How can a small protein grip a helical surface on which greasy side chains sit among charged ones? This site on the DNA topology modulation protein FlaR, from Bacillales, mixes tryptophan and methionine with glutamate, arginine and lysine. A binder has to cover nonpolar surface without stranding charges away from water.

The target sequence: MPESGHYVEQILFELGFQGGFIIRIHIIGGSGSGKTYMASQLSKKFNIPHMDLDDIFWENSTDQYGVKASVSVRDNKLKNFVMQPSWVIEGVYLKWVIPSFELADKIFILKTPIQTQEERIWSRYHKRKMGILPSTKKETIESLKDLLEWNKKYNQEFLPDFVENTQFADKIIHLNGNDDIFNFMD

The starting design, an 87-residue minibinder: MKKLYLNLKNKEPVKNWKEGLTARVKVVPLFEEEPVAEVEVPKEGEVIAELPDFDPKKGSFLVFFYYGDEPVEVFTAAEIDWKELDE

Predicted complex (target, then binder):
């Protein structure tokens, strides 16, 4: 079994990616699982576009937290993005993203421990409150607790149900939360 | 009394050490508002915090890093090199 630090690189090598290749990766995981960081590192390493699905799921033209974007606008943005030759897409979403799953070479599922995810959710909240990270919105302690509860159900119910029932099982690669997600570029 | 060793030498606030201010960390259990320890950080970035009422093996925590009164960073337990020291 390969060590966790080289697992992603080995998968990409087996797909024949040796610079300048077409690569289409979809990353799934709970909030705070490390999806965005992994996606940004892959985007940088292979010079491919990155889509954060939260950027098209939520309405970004308002200061109001939790407002969803138009379904037709969201779906058109995804459709246009996946037609590019290479990409990395990441998010929590499992249903409306079928066009991405169909075109992906691999679907990575980040199995970061729930406790680590909760730590990251709280850390991000504090960093925004303290001005260390940009604040895009008025986050409340109540909305944070709602996110934490939802994220627990996501890891325990929604994601396992997806894995059990998806037509894309052949594309799924599970990555452990302690894998070298944050170190594979170094 | 539990003791928490933290090695912060590879973290940006220590790698980019700011002379003239006192560096401190606060150890805050997850879901709590108050720190259970506050310790000055030397330039070497290694500290031992005494934890009279918290077991880091049984609960999760955050580490808040300050220069003077300015918050600079918040670390998760998972991203820090830490261990509980045996007394």
């Amino acid at each position: 079994m390969p060590e966790s630090g080289h697992y992603v690189e080995q998968i990409l090598f087996e797909l024949g990616f040796q610079g300048g290749f077409i690569i289409r990766i979809h990353i799934i995981g709970g909030s705070g699982s490390g999806k965005t960081y992994m996606a940004s590192q892959l985007s940088k390493k292979f010079n491919i576009p990155h889509m954060d699905l939260d950027d098209i799921f939520w309405e970004n033209s308002t200061d109001q937290y939790g407002v969803k974007a138009s379904v037709s606008v969201r779906d058109n943005k995804l459709k246009n993005f996946v037609m590019q030759p290479s990409w990395v897409i990441e998010g929590v979403y499992l249903k409306w993203v079928i066009p991405s799953f169909e075109l992906a070479d691999k679907i990575f599922i980040l199995k970061t421990p729930i406790q680590t995810q909760e730590e990251r959710i709280w850390s991000r909240y504090h960093k925004r409150k303290m001005g260390i990270l940009p604040s895009t919105k008025k986050e409340t302690i109540e909305s944070l607790k709602d996110l934490l509860e939802w994220n627990k159900k996501y890891n325990q119910e929604f994601l396992p149900d997806f894995v059990e029932n998806t037509q894309f099982a052949d594309k799924i690669i599970h990555l452990n939360g302690n894998d070298d997600i944050f170190n594979f570029m170094d | 009394m539990k003791k928490l060793y933290l090695n912060l030498k590879n973290k940006e606030p220590v790698k980019n050490w700011k002379e003239g201010l006192t560096a401190r960390v606060k150890v805050v259990p997850l879901f709590e508002e108050e720190p259970v320890a506050e310790v000055e950080v030397p330039k070497e970035g290694e500290v031992i915090a005494e934890l009279p009422d918290f077991d880091p093996k049984k609960g999760s925590f955050l580490v808040f890093f300050y220069y003077g009164d300015e918050p600079v960073e918040v670390f998760t337990a998972a991203e820090i090199d830490w261990k509980e020291l045996d007394e």

All structures and effects on binding here come from computation rather than measurement.

At the start, binder strand residues L62, F64, P71 and V74 cover the target's W122, S123, H126, K127 and M130, and binder E73 forms a salt bridge with K127. From the binder's loops, L30 and F31 meet target W122, while S60, T76, A77 and A78 gather around target E119. Every mutation is in the binder, and each mutant is built on the running best and compared with it.

What does F61R+L62Y+E73D do to the starting design?

Prediction: It ranks far worse. Beforehand, binder L62 rests against target W122 and S123, F61 only grazes target E119, and E73 pairs with target K127. The mutant has no reliable modelled pose. Tyrosine may be too large for leucine's place, but its effect cannot be separated from the other mutations.

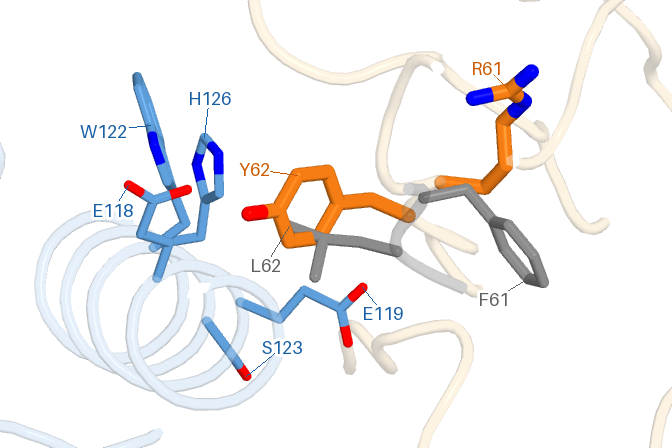
L62Y and F61R near target E118, E119, W122, S123 and H126, with old side chains gray, new ones orange and target residues blue. These views use one predicted model apiece and draw its polar contacts as dashes; only those that persist from model to model count as bonds in the text.

How does L30K+Y66L+A77V fare?

Prediction: This mutant ranks worse, so the start remains the running best. Originally, binder L30 lies against target E118, E119 and W122, Y66 skims target M130, and the A77 backbone hydrogen-bonds to E119. The new contacts are uncertain. A charge at position 30 or a branched side chain at 77 could each disturb a loop.

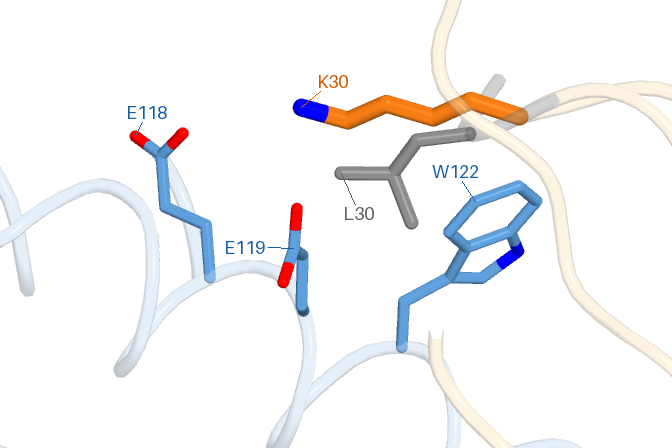
L30K beside target E118, E119 and W122.

What about L30W alone?

Prediction: The design ranks far worse and cannot be placed on the target with confidence. Tryptophan is still hydrophobic, so the likely difficulty is fitting its broad ring where leucine meets target E118, E119 and W122.

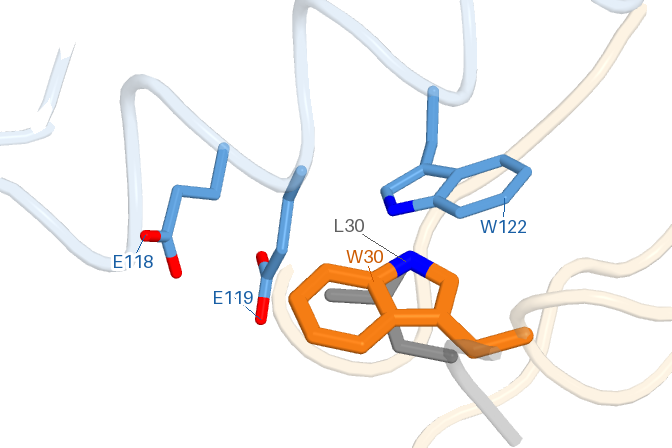
L30W with target E118, E119 and W122.

What follows from A77P?

Prediction: It ranks better and becomes the running best. Proline has no backbone NH to donate, and this loop position trades its hydrogen bond to target E119 for packing against the same residue. The pose shifts, and binder S60 gains a hydrogen bond to target Q115. The ring plausibly holds the loop in a shape that suits the helix.

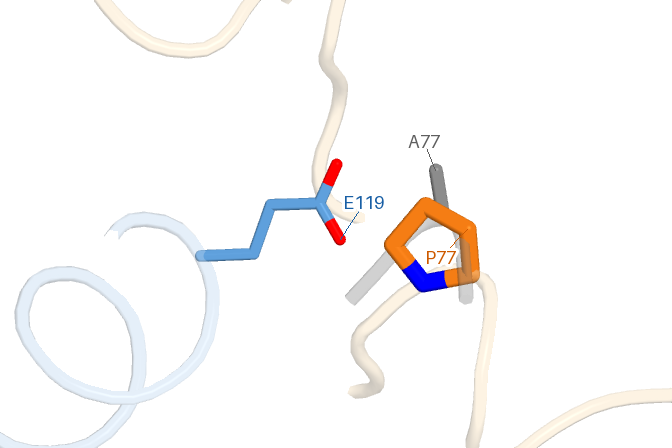
A77P next to target E119.

With proline in place, how does V72A+E73D+E87Q compare?

Prediction: The mutant ranks better, and all three mutations are carried forward. On the binder's strand, the shorter D73 keeps the salt bridge to target K127, and position 72 still only brushes target I132. Position 87 makes no lasting contact in either form. Elsewhere, binder F31 gains packing with target E118 and L148, as does binder Y66 with target M130, while the S60 hydrogen bond to Q115 goes. The interface may settle differently, but no single mutation can take the credit.

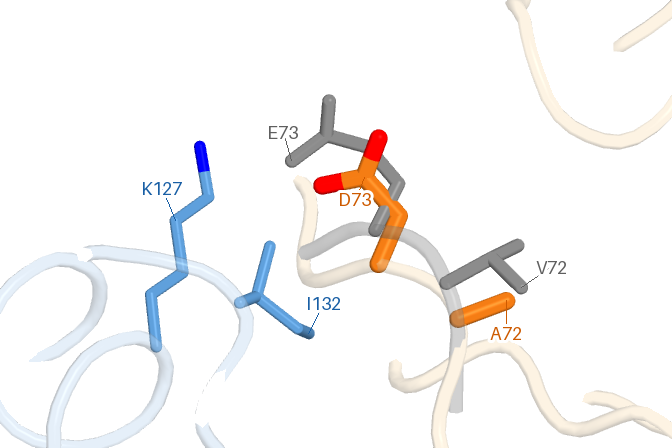
E73D and V72A with target K127 and I132.

Where does F31N+E32H+L62F land?

Prediction: It ranks far worse. In the running best, binder F31 contacts target E118, W122 and L148, E32 lies at the fringe of W122, and L62 covers W122 and S123. No dependable pose emerges for the mutant. An aromatic ring at 62 again accompanies a large drop, which suggests crowding without proving it.

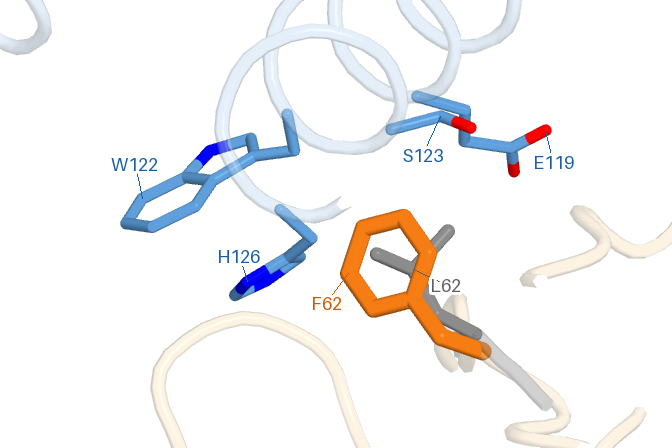
L62F among target E119, W122, S123 and H126.

What is the effect of P77N?

Prediction: Asparagine ranks far worse than proline. The ring that lies against target E119 is gone, and the new arrangement is unresolved. A more flexible loop is a reasonable explanation.

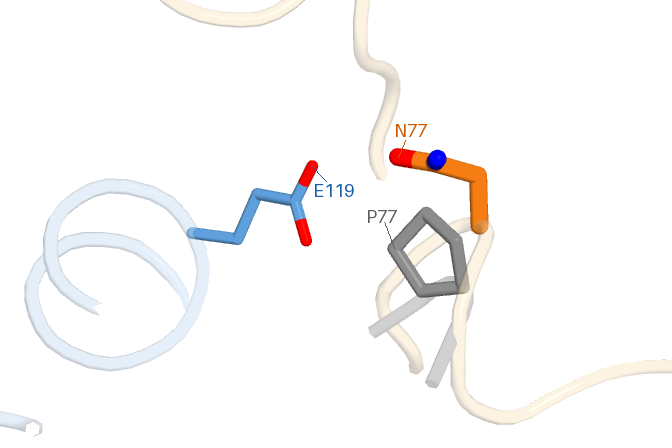
P77N beside target E119.

How does the design respond to S60N+D73T+E79R?

Prediction: It ranks far worse, with no trustworthy pose. The mutations replace binder S60, which touches target Q115 and hydrogen-bonds to E119, and remove the charge that pairs with target K127. They also put a positive charge at binder position 79, on the margin of that lysine. Any of these could contribute.

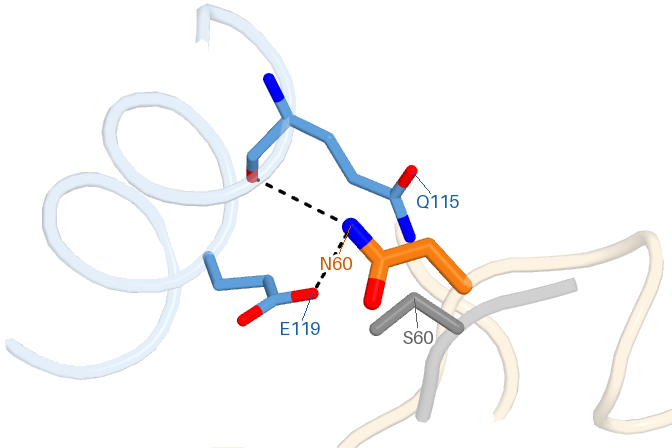
S60N with target Q115 and E119.

What happens with V74K?

Prediction: This single mutation ranks far worse. Binder V74 sits on a strand against target S123, K127 and M130. The lysine's placement is uncertain, but it would probably bring a long, positive side chain into a snug space beside the positive K127.

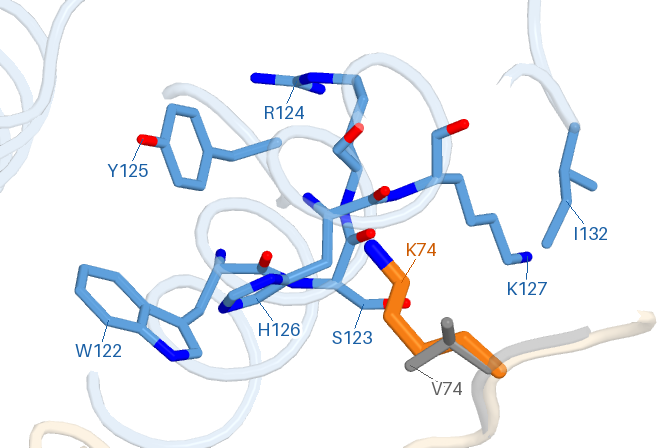
V74K laid onto the earlier design's pose, with target W122, S123, R124, Y125, H126, K127 and I132.

And L62R, on the neighboring strand?

Prediction: Arginine ranks far worse here. Leucine offers compact nonpolar surface to target W122 and S123, whereas the mutant finds no convincing pose. Arginine, tyrosine and phenylalanine are all larger than leucine, so limited room fits every result at 62, though only arginine is tested alone and its charge may also matter.

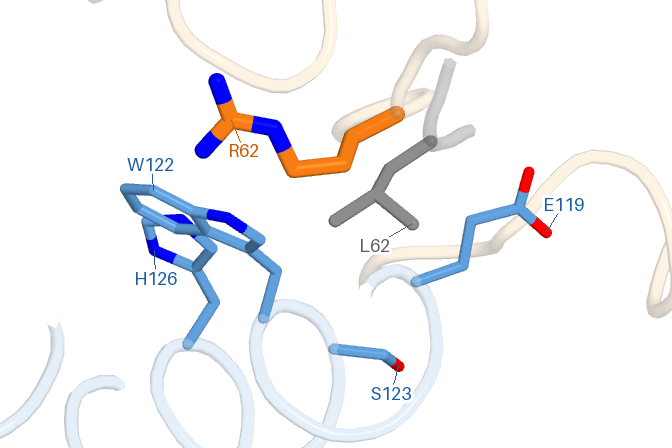
L62R among target E119, W122, S123 and H126.

What does F31G do?

Prediction: The mutant ranks better and is the new running best. Phenylalanine's packing with target E118, W122 and L148 disappears, and glycine scarcely reaches W122. The contacts do not explain the gain. Glycine may let the loop adopt a more comfortable backbone shape.

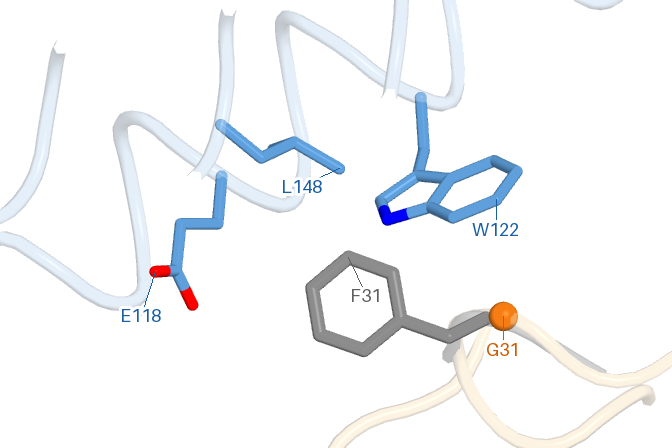
F31G with target E118, W122 and L148.

Next to that glycine, how does L30V perform?

Prediction: It ranks about the same, and L30 stays. The shorter valine keeps contact with target W122 but loses E118 and E119. Meanwhile binder L62 reaches E119 and binder S60 hydrogen-bonds to target Q115, which may compensate.

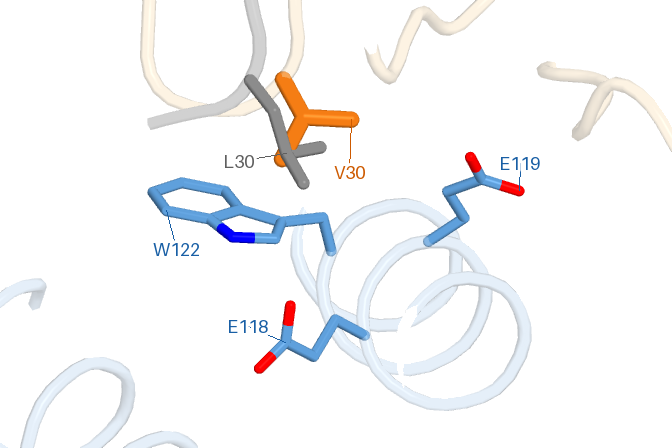
L30V beside target E118, E119 and W122.

What comes of L30N+D73N+A78S?

Prediction: The ranking is essentially unchanged, and the running best stands. Binder N30 lies against target E119 and W122 but not E118, and N73 gives up the salt bridge, only grazing target K127 and I132. Binder S78 adds a hydrogen bond to target R120, and L62 gains contact with E119. Losses and gains may cancel, so neither L30 nor the salt bridge appears indispensable in this combination.

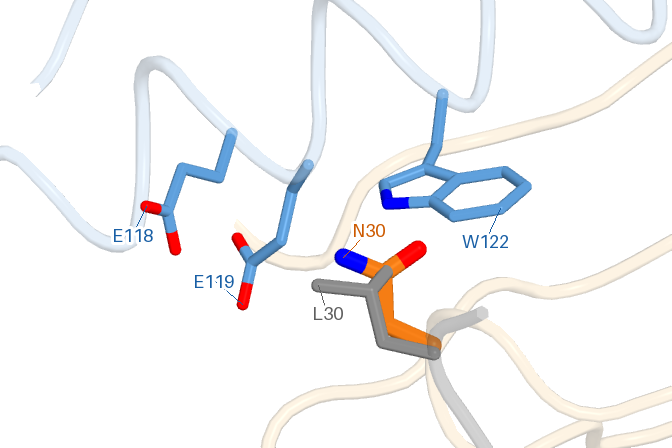
L30N near target E118, E119 and W122.

How does P77S compare with the running best?

Prediction: It ranks far worse. Serine hardly meets target E119, where proline packs, and a regained hydrogen bond from binder S60 to target Q115 does not rescue the design. Since serine is small, lost packing or loop rigidity is a likelier cause than crowding.

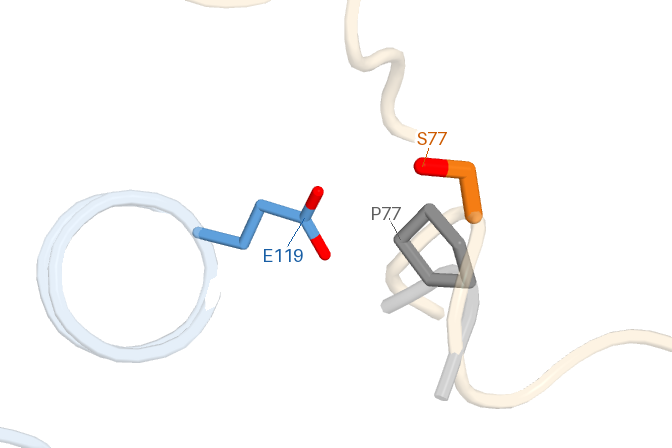
P77S next to target E119.

And what of P77H?

Prediction: Histidine also ranks far worse. It both contacts and hydrogen-bonds to target E119, and binder S60 gains a hydrogen bond to target Q115. However, binder L30, S60 and L62 lose their packing against target E118, Q115 and S123, respectively. Proline's value therefore seems to lie in shaping the loop, and through it the wider fit.

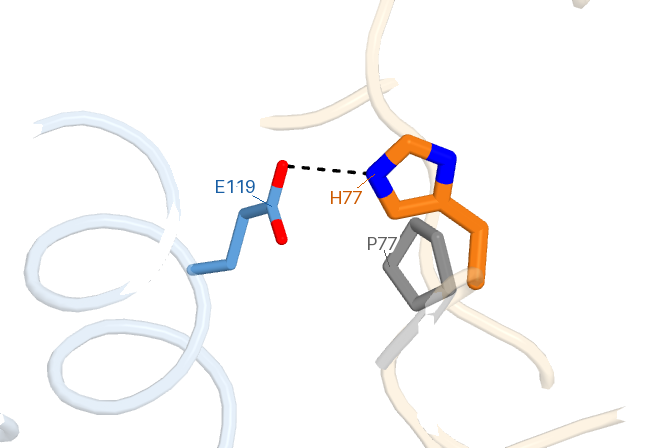
P77H beside target E119.

The best design overall carries F31G+V72A+E73D+A77P+E87Q. It ranks far better than the start, and its interface is predicted with confidence.

Its sequence: MKKLYLNLKNKEPVKNWKEGLTARVKVVPLGEEEPVAEVEVPKEGEVIAELPDFDPKKGSFLVFFYYGDEPADVFTPAEIDWKELDQ

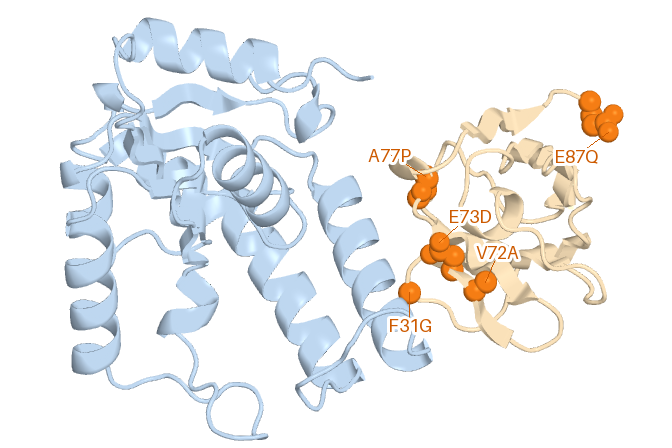
The whole final complex, with the target pale blue, the binder pale orange and the side chains that differ from the start as orange spheres.

For this target, the predictions favor compact nonpolar side chains on the binder's strands: L62 against target W122 and S123, and V74 against S123 and K127. Binder F64 and P71 cover target M130, and T76 meets target E119 and R120, though none of these is varied. Around E119 the favored design has serine at 60, changed only in combination, and proline at 77, which outranks every alternative tried. Glycine is preferred to phenylalanine at 31.

Binder position 30 accepts modestly sized side chains against target W122, at least alongside G31. Aspartate at 73 suits target K127, although that pairing can be traded away alongside other mutations. The predictions disfavor tryptophan at 30, long positive side chains at 62 or 74, probably aromatic rings at 62, and giving up the proline at 77, even for an added hydrogen bond.